# Fitting a minibinder to the small subunit of exodeoxyribonuclease 7

How do you grip a long helical surface where greasy leucines and methionines lie among charged side chains? That is the problem posed by our target, the exodeoxyribonuclease 7 small subunit from Aeromonadales.

Here is the target: MAEKESMTSLEQRLNSLEALTQKLEQGDLSIDDAIAIYGQGMELAVSCKKSLDEMTQKLTEARKNAHIALSNEQSQE

We start from this two-helix binder: QEEEVEELLEMEELLMEAFKKLHKAAISRLVKKGEGPEAIRLIEEIRRVAMEIMREAMEEAEEELELEELEEEEEEEED

Predicted starting complex, target first:
């Protein structure tokens, strides 16, 4: 539920990142505008990376915990 | 499943590729506009800020730009 909404949000942010790149490539920007657009792209990328890391960590921990629980139920020391 | 992990890894690769394109576009615009020294300093400041999270993509983009400049200078002058 929340994780699936986060993936959709990530796709939207990636699309926005490409749009910012296209604005930089157009070449009509002042230096101040180009810097601002690059900064916006950086914030989007950092936000996406953090969301990806959080989702990956949760998935890895859930798989690890399930694996440990299955292994330990029968052979508790 | 591994399918979910693979989707996350693919998304991360798409993110790194997209950021690399943004970084290369910004460097090319700022450096080639004749404002190179100040643009390079600003890009280095931005690189320092993003270093923890996006350092790998930024380093690849900078290496590609350096290789492109070297190829333009040393096309076949050695021999």
């Amino acid at each position: 539920m929340a994780e699936k909404e986060s993936m959709t949000s990530l796709e939207q942010r990636l699309n926005s990142l490409e749009a910012l790149t296209q604005k930089l490539e157009q070449g009509d920007l002042s230096i101040d505008d180009a810097i601002a657009i690059y900064g916006q792209g950086m914030e989007l990328a950092v936000s996406c990376k953090k969301s990806l890391d959080e989702m990956t960590q949760k998935l890895t921990e859930a798989r690890k915990n399930a694996h440990i629980a299955l292994s330990n139920e029968q052979s508790q020391e | 499943q591994e399918e979910e992990v693979e989707e996350l890894l693919e998304m991360e690769e798409l993110l790194m590729e997209a950021f690399k394109k943004l970084h290369k576009a910004a460097i090319s615009r700022l450096v080639k506009k004749g404002e190179g020294p100040e643009a390079i300093r600003l890009i280095e400041e931005i690189r320092r800020v993003a270093m923890e999270i996006m350092r790998e993509a930024m380093e690849e983009a900078e290496e590609e730009l350096e290789l492109e400049e070297l190829e333009e200078e040393e096309e076949e002058e050695e021999d």

All structures and binding changes here are computational predictions, not observations. Each mutant is made from, and compared with, the best design so far, the incumbent. Mutations are always in the binder.

## Along the hydrophobic face

We begin with Q1->N + L30->Y + L42->D, and predicted affinity is lower. In the incumbent, L30 and L42 rest against target I31 and I35, respectively. The mutant cannot be placed reliably, so we can only suspect that aspartate is a poor neighbour for isoleucine.

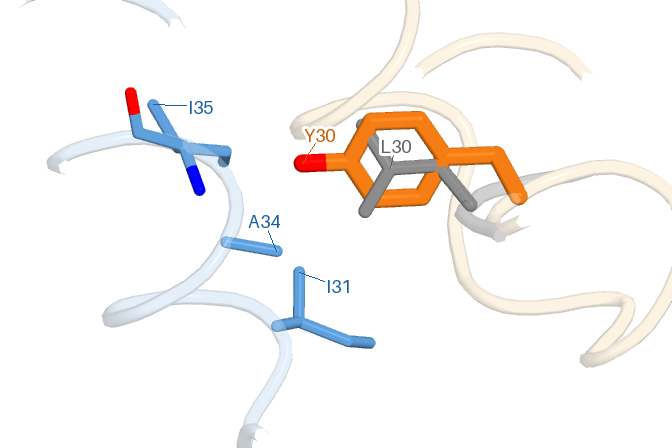
L30->Y beside target I31, A34 and I35, with the old side chain gray, the new orange and the target blue. Each close-up shows one of several predicted models, with close polar atoms joined by dashes; the text goes by what most predictions agree on, which may be fewer bonds.

With M11->A + A26->I, predicted affinity is about the same. Alanine only grazes target L10, L14 and L52, which methionine covers, while I26 keeps target Y38 and adds L24 and A34. Loss and gain may cancel.

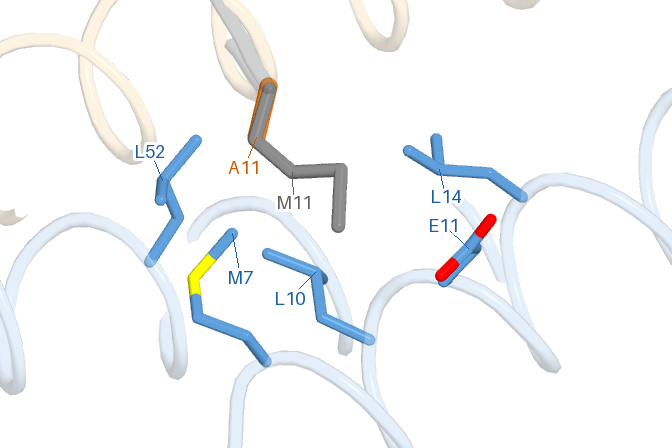
M11->A among target M7, L10, E11, L14 and L52.

E2->D + E4->R + F19->Y also leaves predicted affinity essentially unchanged. The first two positions hardly engage the target. Tyrosine keeps phenylalanine's contact with target M42 but gives up Y38 and A45, apparently at little cost.

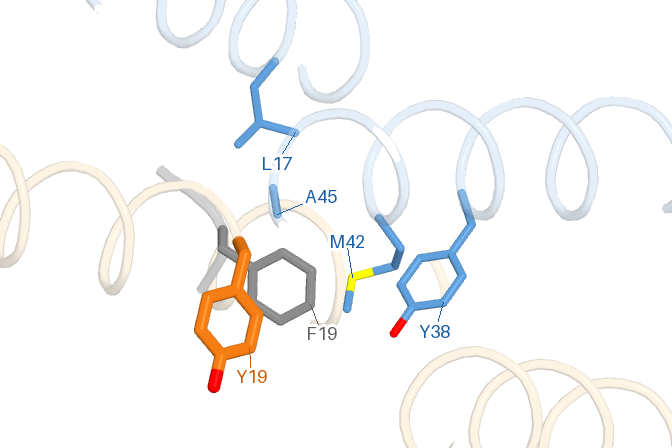
F19->Y near target Y38, M42 and A45.

For M11->A + K21->A + L22->R, predicted affinity is far lower, and no reliable pose emerges. Binder K21 only skims target T21, and M11->A is tolerated in our earlier pairing. L22, however, nestles among target L20, T21, L24, Y38 and G41. Putting a charge in that largely nonpolar hollow is the likeliest culprit.

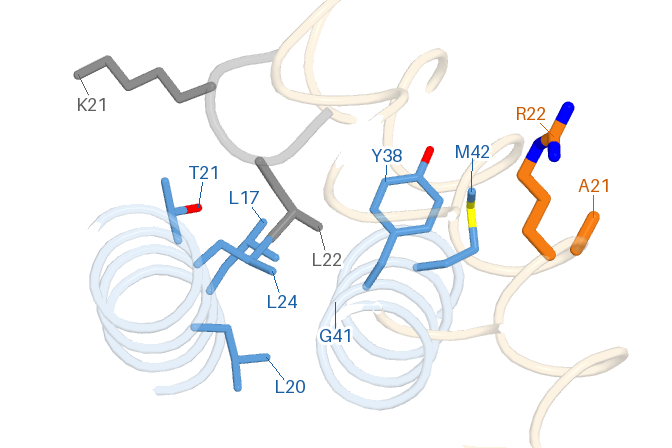
L22->R + K21->A, overlaid on the incumbent's pose, near target L20, T21, L24 and Y38.

## Beside the target's loop

R29->D + K33->R makes little difference to predicted affinity. Aspartate loses arginine's hydrogen bond to the backbone of target G27, but R33 makes one to the backbone of target L29, perhaps compensating.

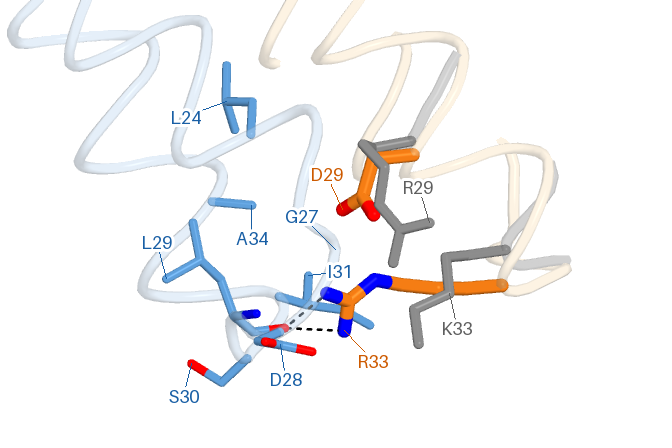
R29->D + K33->R beside target L24, G27 and L29.

Predicted affinity is lower with E2->K + L30->R. E2 merely brushes target R63, whereas L30 lies against target I31. There is no trustworthy new pose to inspect, but both mutants replacing L30 fare poorly, which hints that leucine suits this spot.

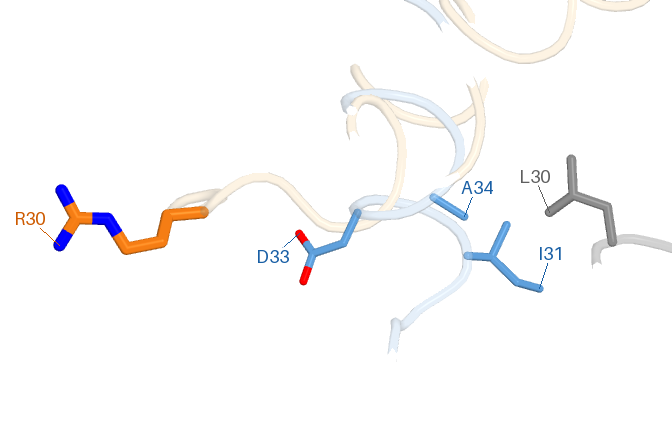
L30->R, overlaid on the incumbent's pose, near target I31, D33 and A34.

## The helix ends and flanks

Now take V5->F + I53->E + E71->L: predicted affinity is higher. F5 offers target L59 a broader hydrophobic surface than valine does. E53 keeps target V46 but loses K49, and position 71 has no stable partner before or after. Elsewhere, binder E4, L22 and E68 gain contacts with target L59, M42 and K64, respectively. We cannot single out one mutation, and all three pass into the new incumbent.

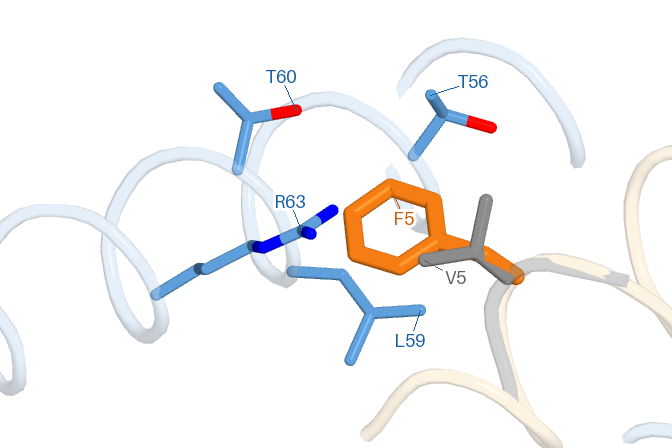
V5->F beside target T56, L59, T60 and R63.

I43->L + E53->Q + E68->R leaves predicted affinity roughly level. L43 retains target I35 and Y38, adding a backbone hydrogen bond with the latter, and Q53 stays on target V46. R68 trades a salt bridge with target K64 for contact with E61, but binder E72 takes over that bridge.

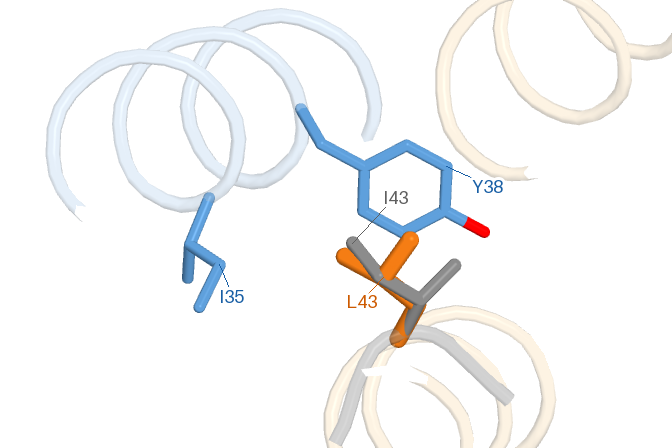
I43->L against target I35 and Y38.

Predicted affinity holds steady for E4->T + M11->Y + L14->Y. Y11 keeps methionine's partners, reaches target L52 and hydrogen-bonds to target E11. Y14 settles onto target L14, while T4 loosens from target L59. Extra contacts need not bring a net gain.

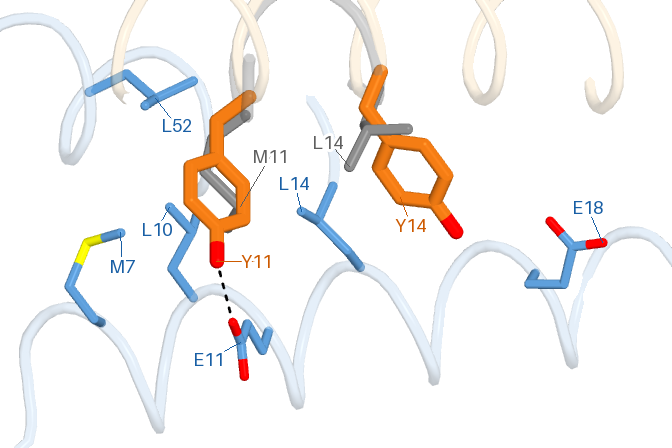
M11->Y + L14->Y near target E11, L14 and L52.

With L8->I + R29->I, predicted affinity again hardly moves. I8 keeps target M55 and exchanges M7 and T56 for L59. I29 meets target A34, but its side chain cannot hydrogen-bond to the loop as arginine does. Binder K33 picks up the backbone of target L29, possibly filling in.

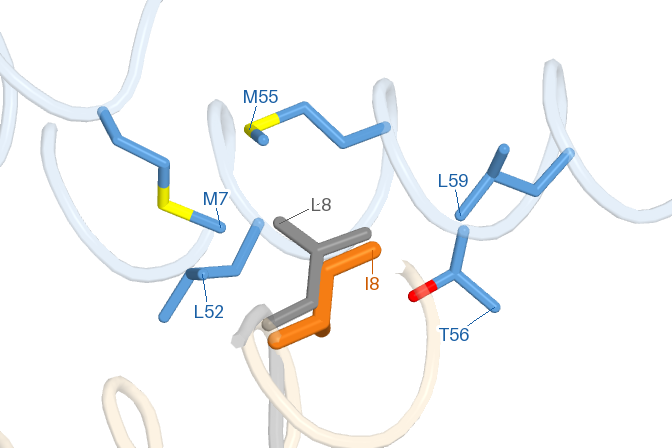
L8->I among target M7, M55, T56 and L59.

## Around target Y38 and M42

F19->Y + R47->L gives lower predicted affinity. Y19 keeps target M42 and adds A45. L47 moves against target Y38, while binder H23 stops leaning on that ring. Since an earlier mutant tolerates F19->Y, the cause may be R47->L or the changed background.

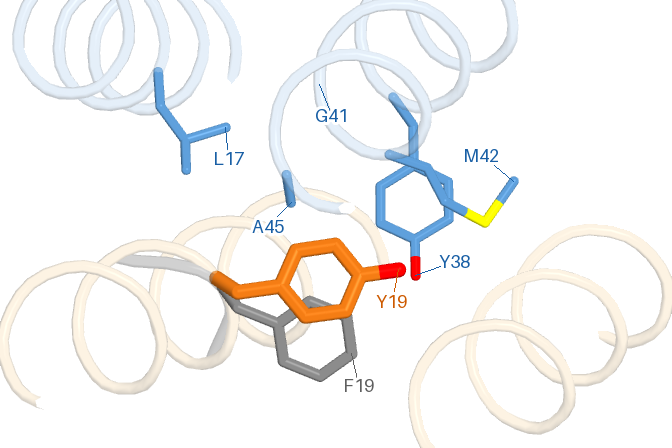
F19->Y beside target Y38, G41, M42 and A45.

For L8->F + A26->F + E64->Q, predicted affinity is lower too. F8 adds target L59, F26 adds target A34 and I35, and Q64 removes a like-charge pairing with target E61. That sounds attractive, but binder I43 loses target I35 and Y38, and binder L22 loses target M42. The new bulk may displace existing packing.

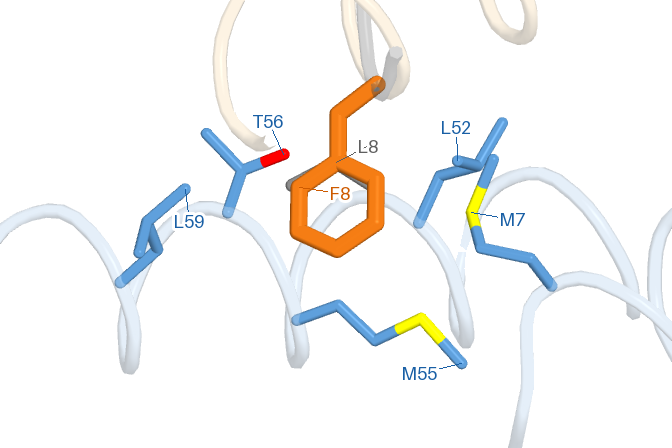
L8->F among target M7, M55, T56 and L59.

Predicted affinity comes out lower with E35->F + I43->M. F35 touches target I31 as glutamate does, and M43 keeps target I35 and Y38 while adding A34. These contacts do not explain the drop.

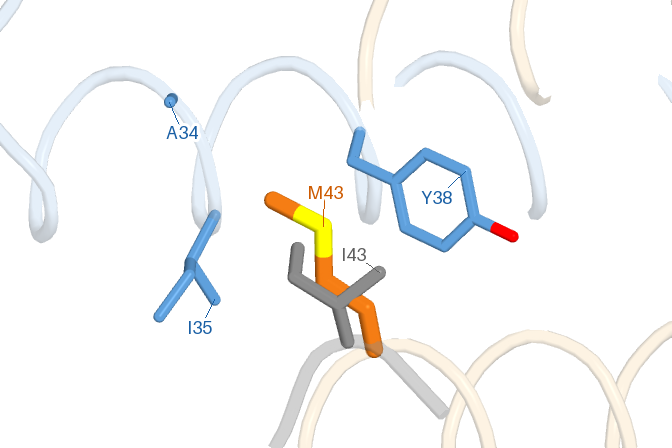
I43->M near target A34, I35 and Y38.

L42->W + I43->M likewise lowers predicted affinity. Tryptophan stays on target I35, but M43 now has no lasting contact, and binder I46 loses target M42. Perhaps the large ring props the second helix away, although I43->M, shared with the previous mutant, is also suspect.

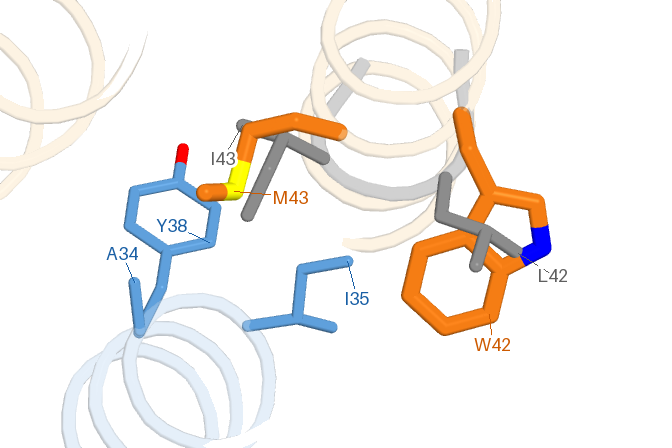
L42->W + I43->M near target A34, I35 and Y38.

With L22->F + A50->F, predicted affinity is higher. F22 occupies leucine's hollow, releasing target M42 but reaching L17 and I37. Target G41 has no side chain, which plausibly leaves room for a nonpolar ring where charged arginine seems unwelcome. Position 50 shifts from target M42 to A45 and K49.

There are costs: binder E12 loses its salt bridge to target K49, H23 its hydrogen bond to target Y38, and A18 its packing against target L17. The rings may outweigh these losses, though we cannot divide the credit. Both join the incumbent.

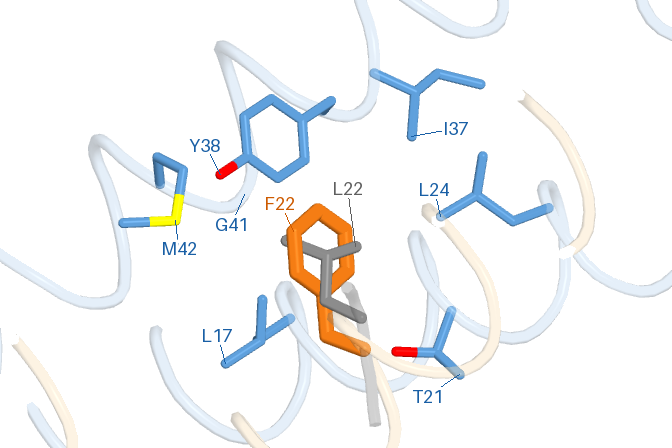
L22->F among target L17, L24, I37, Y38 and G41.

## The polar edges

Next comes E12->R + A18->R, and predicted affinity is far higher. In the incumbent, E12 simply rests on target L52. Arginine keeps that contact, forms a salt bridge with target D53, and hydrogen-bonds to target T56 and the L52 backbone. In the starting design, E12 sits near that same D53, negative against negative.

Meanwhile, A18 scarcely reaches the target, whereas R18 forms a salt bridge with target E18 and a hydrogen bond to the backbone of target L14. Arginine's long chain can lie along a nonpolar surface and deliver positive charge to an acid at its edge. That probably explains the gain, though neither mutation is tested alone. We carry both forward.

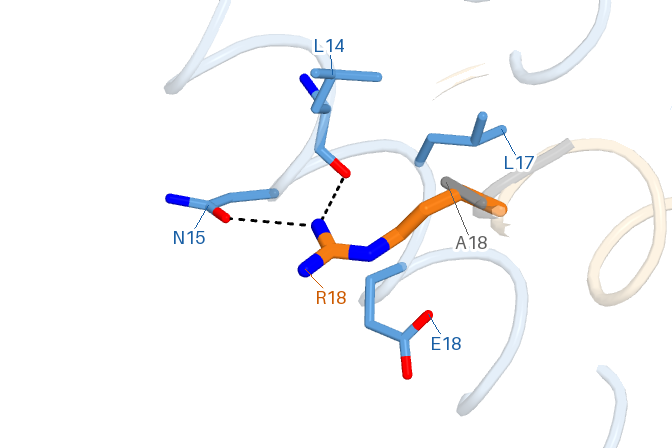
A18->R beside target L14, N15, L17 and E18.

E60->F + E78->N leaves predicted affinity much as it is. Neither glutamate has a stable target partner. F60 finds target T56 and binder E64 gains a hydrogen bond to target T60, without evident benefit, while N78 remains unengaged. The incumbent stays.

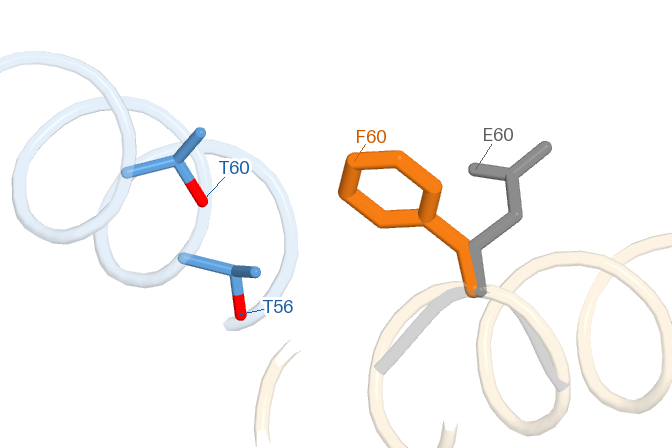
E60->F near target T56 and T60.

## The whole interface

Our best design carries V5->F + E12->R + A18->R + L22->F + A50->F + I53->E + E71->L. Its interface is confidently modelled, and its predicted affinity is far higher than the starting design's.

Here is its sequence: QEEEFEELLEMRELLMERFKKFHKAAISRLVKKGEGPEAIRLIEEIRRVFMEEMREAMEEAEEELELEELLEEEEEEED

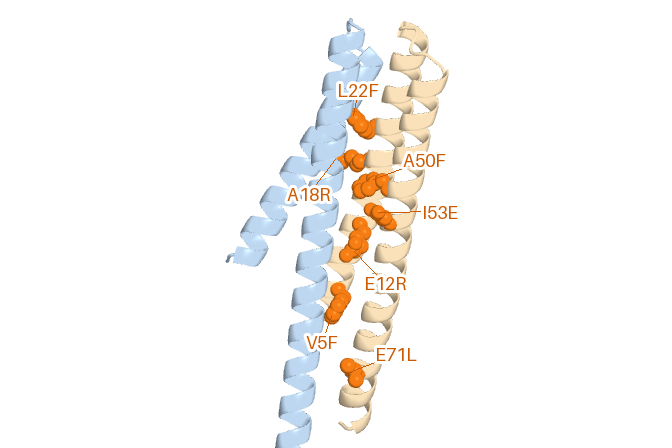
The final complex, with the target pale blue, the binder pale orange and the mutated side chains as orange spheres.

So what does this target want? The predictions favor a long hydrophobic stripe, built on binder L8, M11, L15 and F19 and supported by I43 and I46. They favor aromatic rings at binder position 22, beside target Y38 and G41, at 50, over target A45 and K49, and at 5, against target L59. Along the edges, they favor arginines at binder positions 12 and 18, facing target D53 and E18.

They disfavor mutants that put charge at binder positions 22, 30 or 42, large rings at 26 or 42, or methionine at 43. These preferences all come from combined mutations, so each is an inference. Together they suggest filling the nonpolar center without crowding the end near the target's loop, and meeting the flanking acids with positive charge.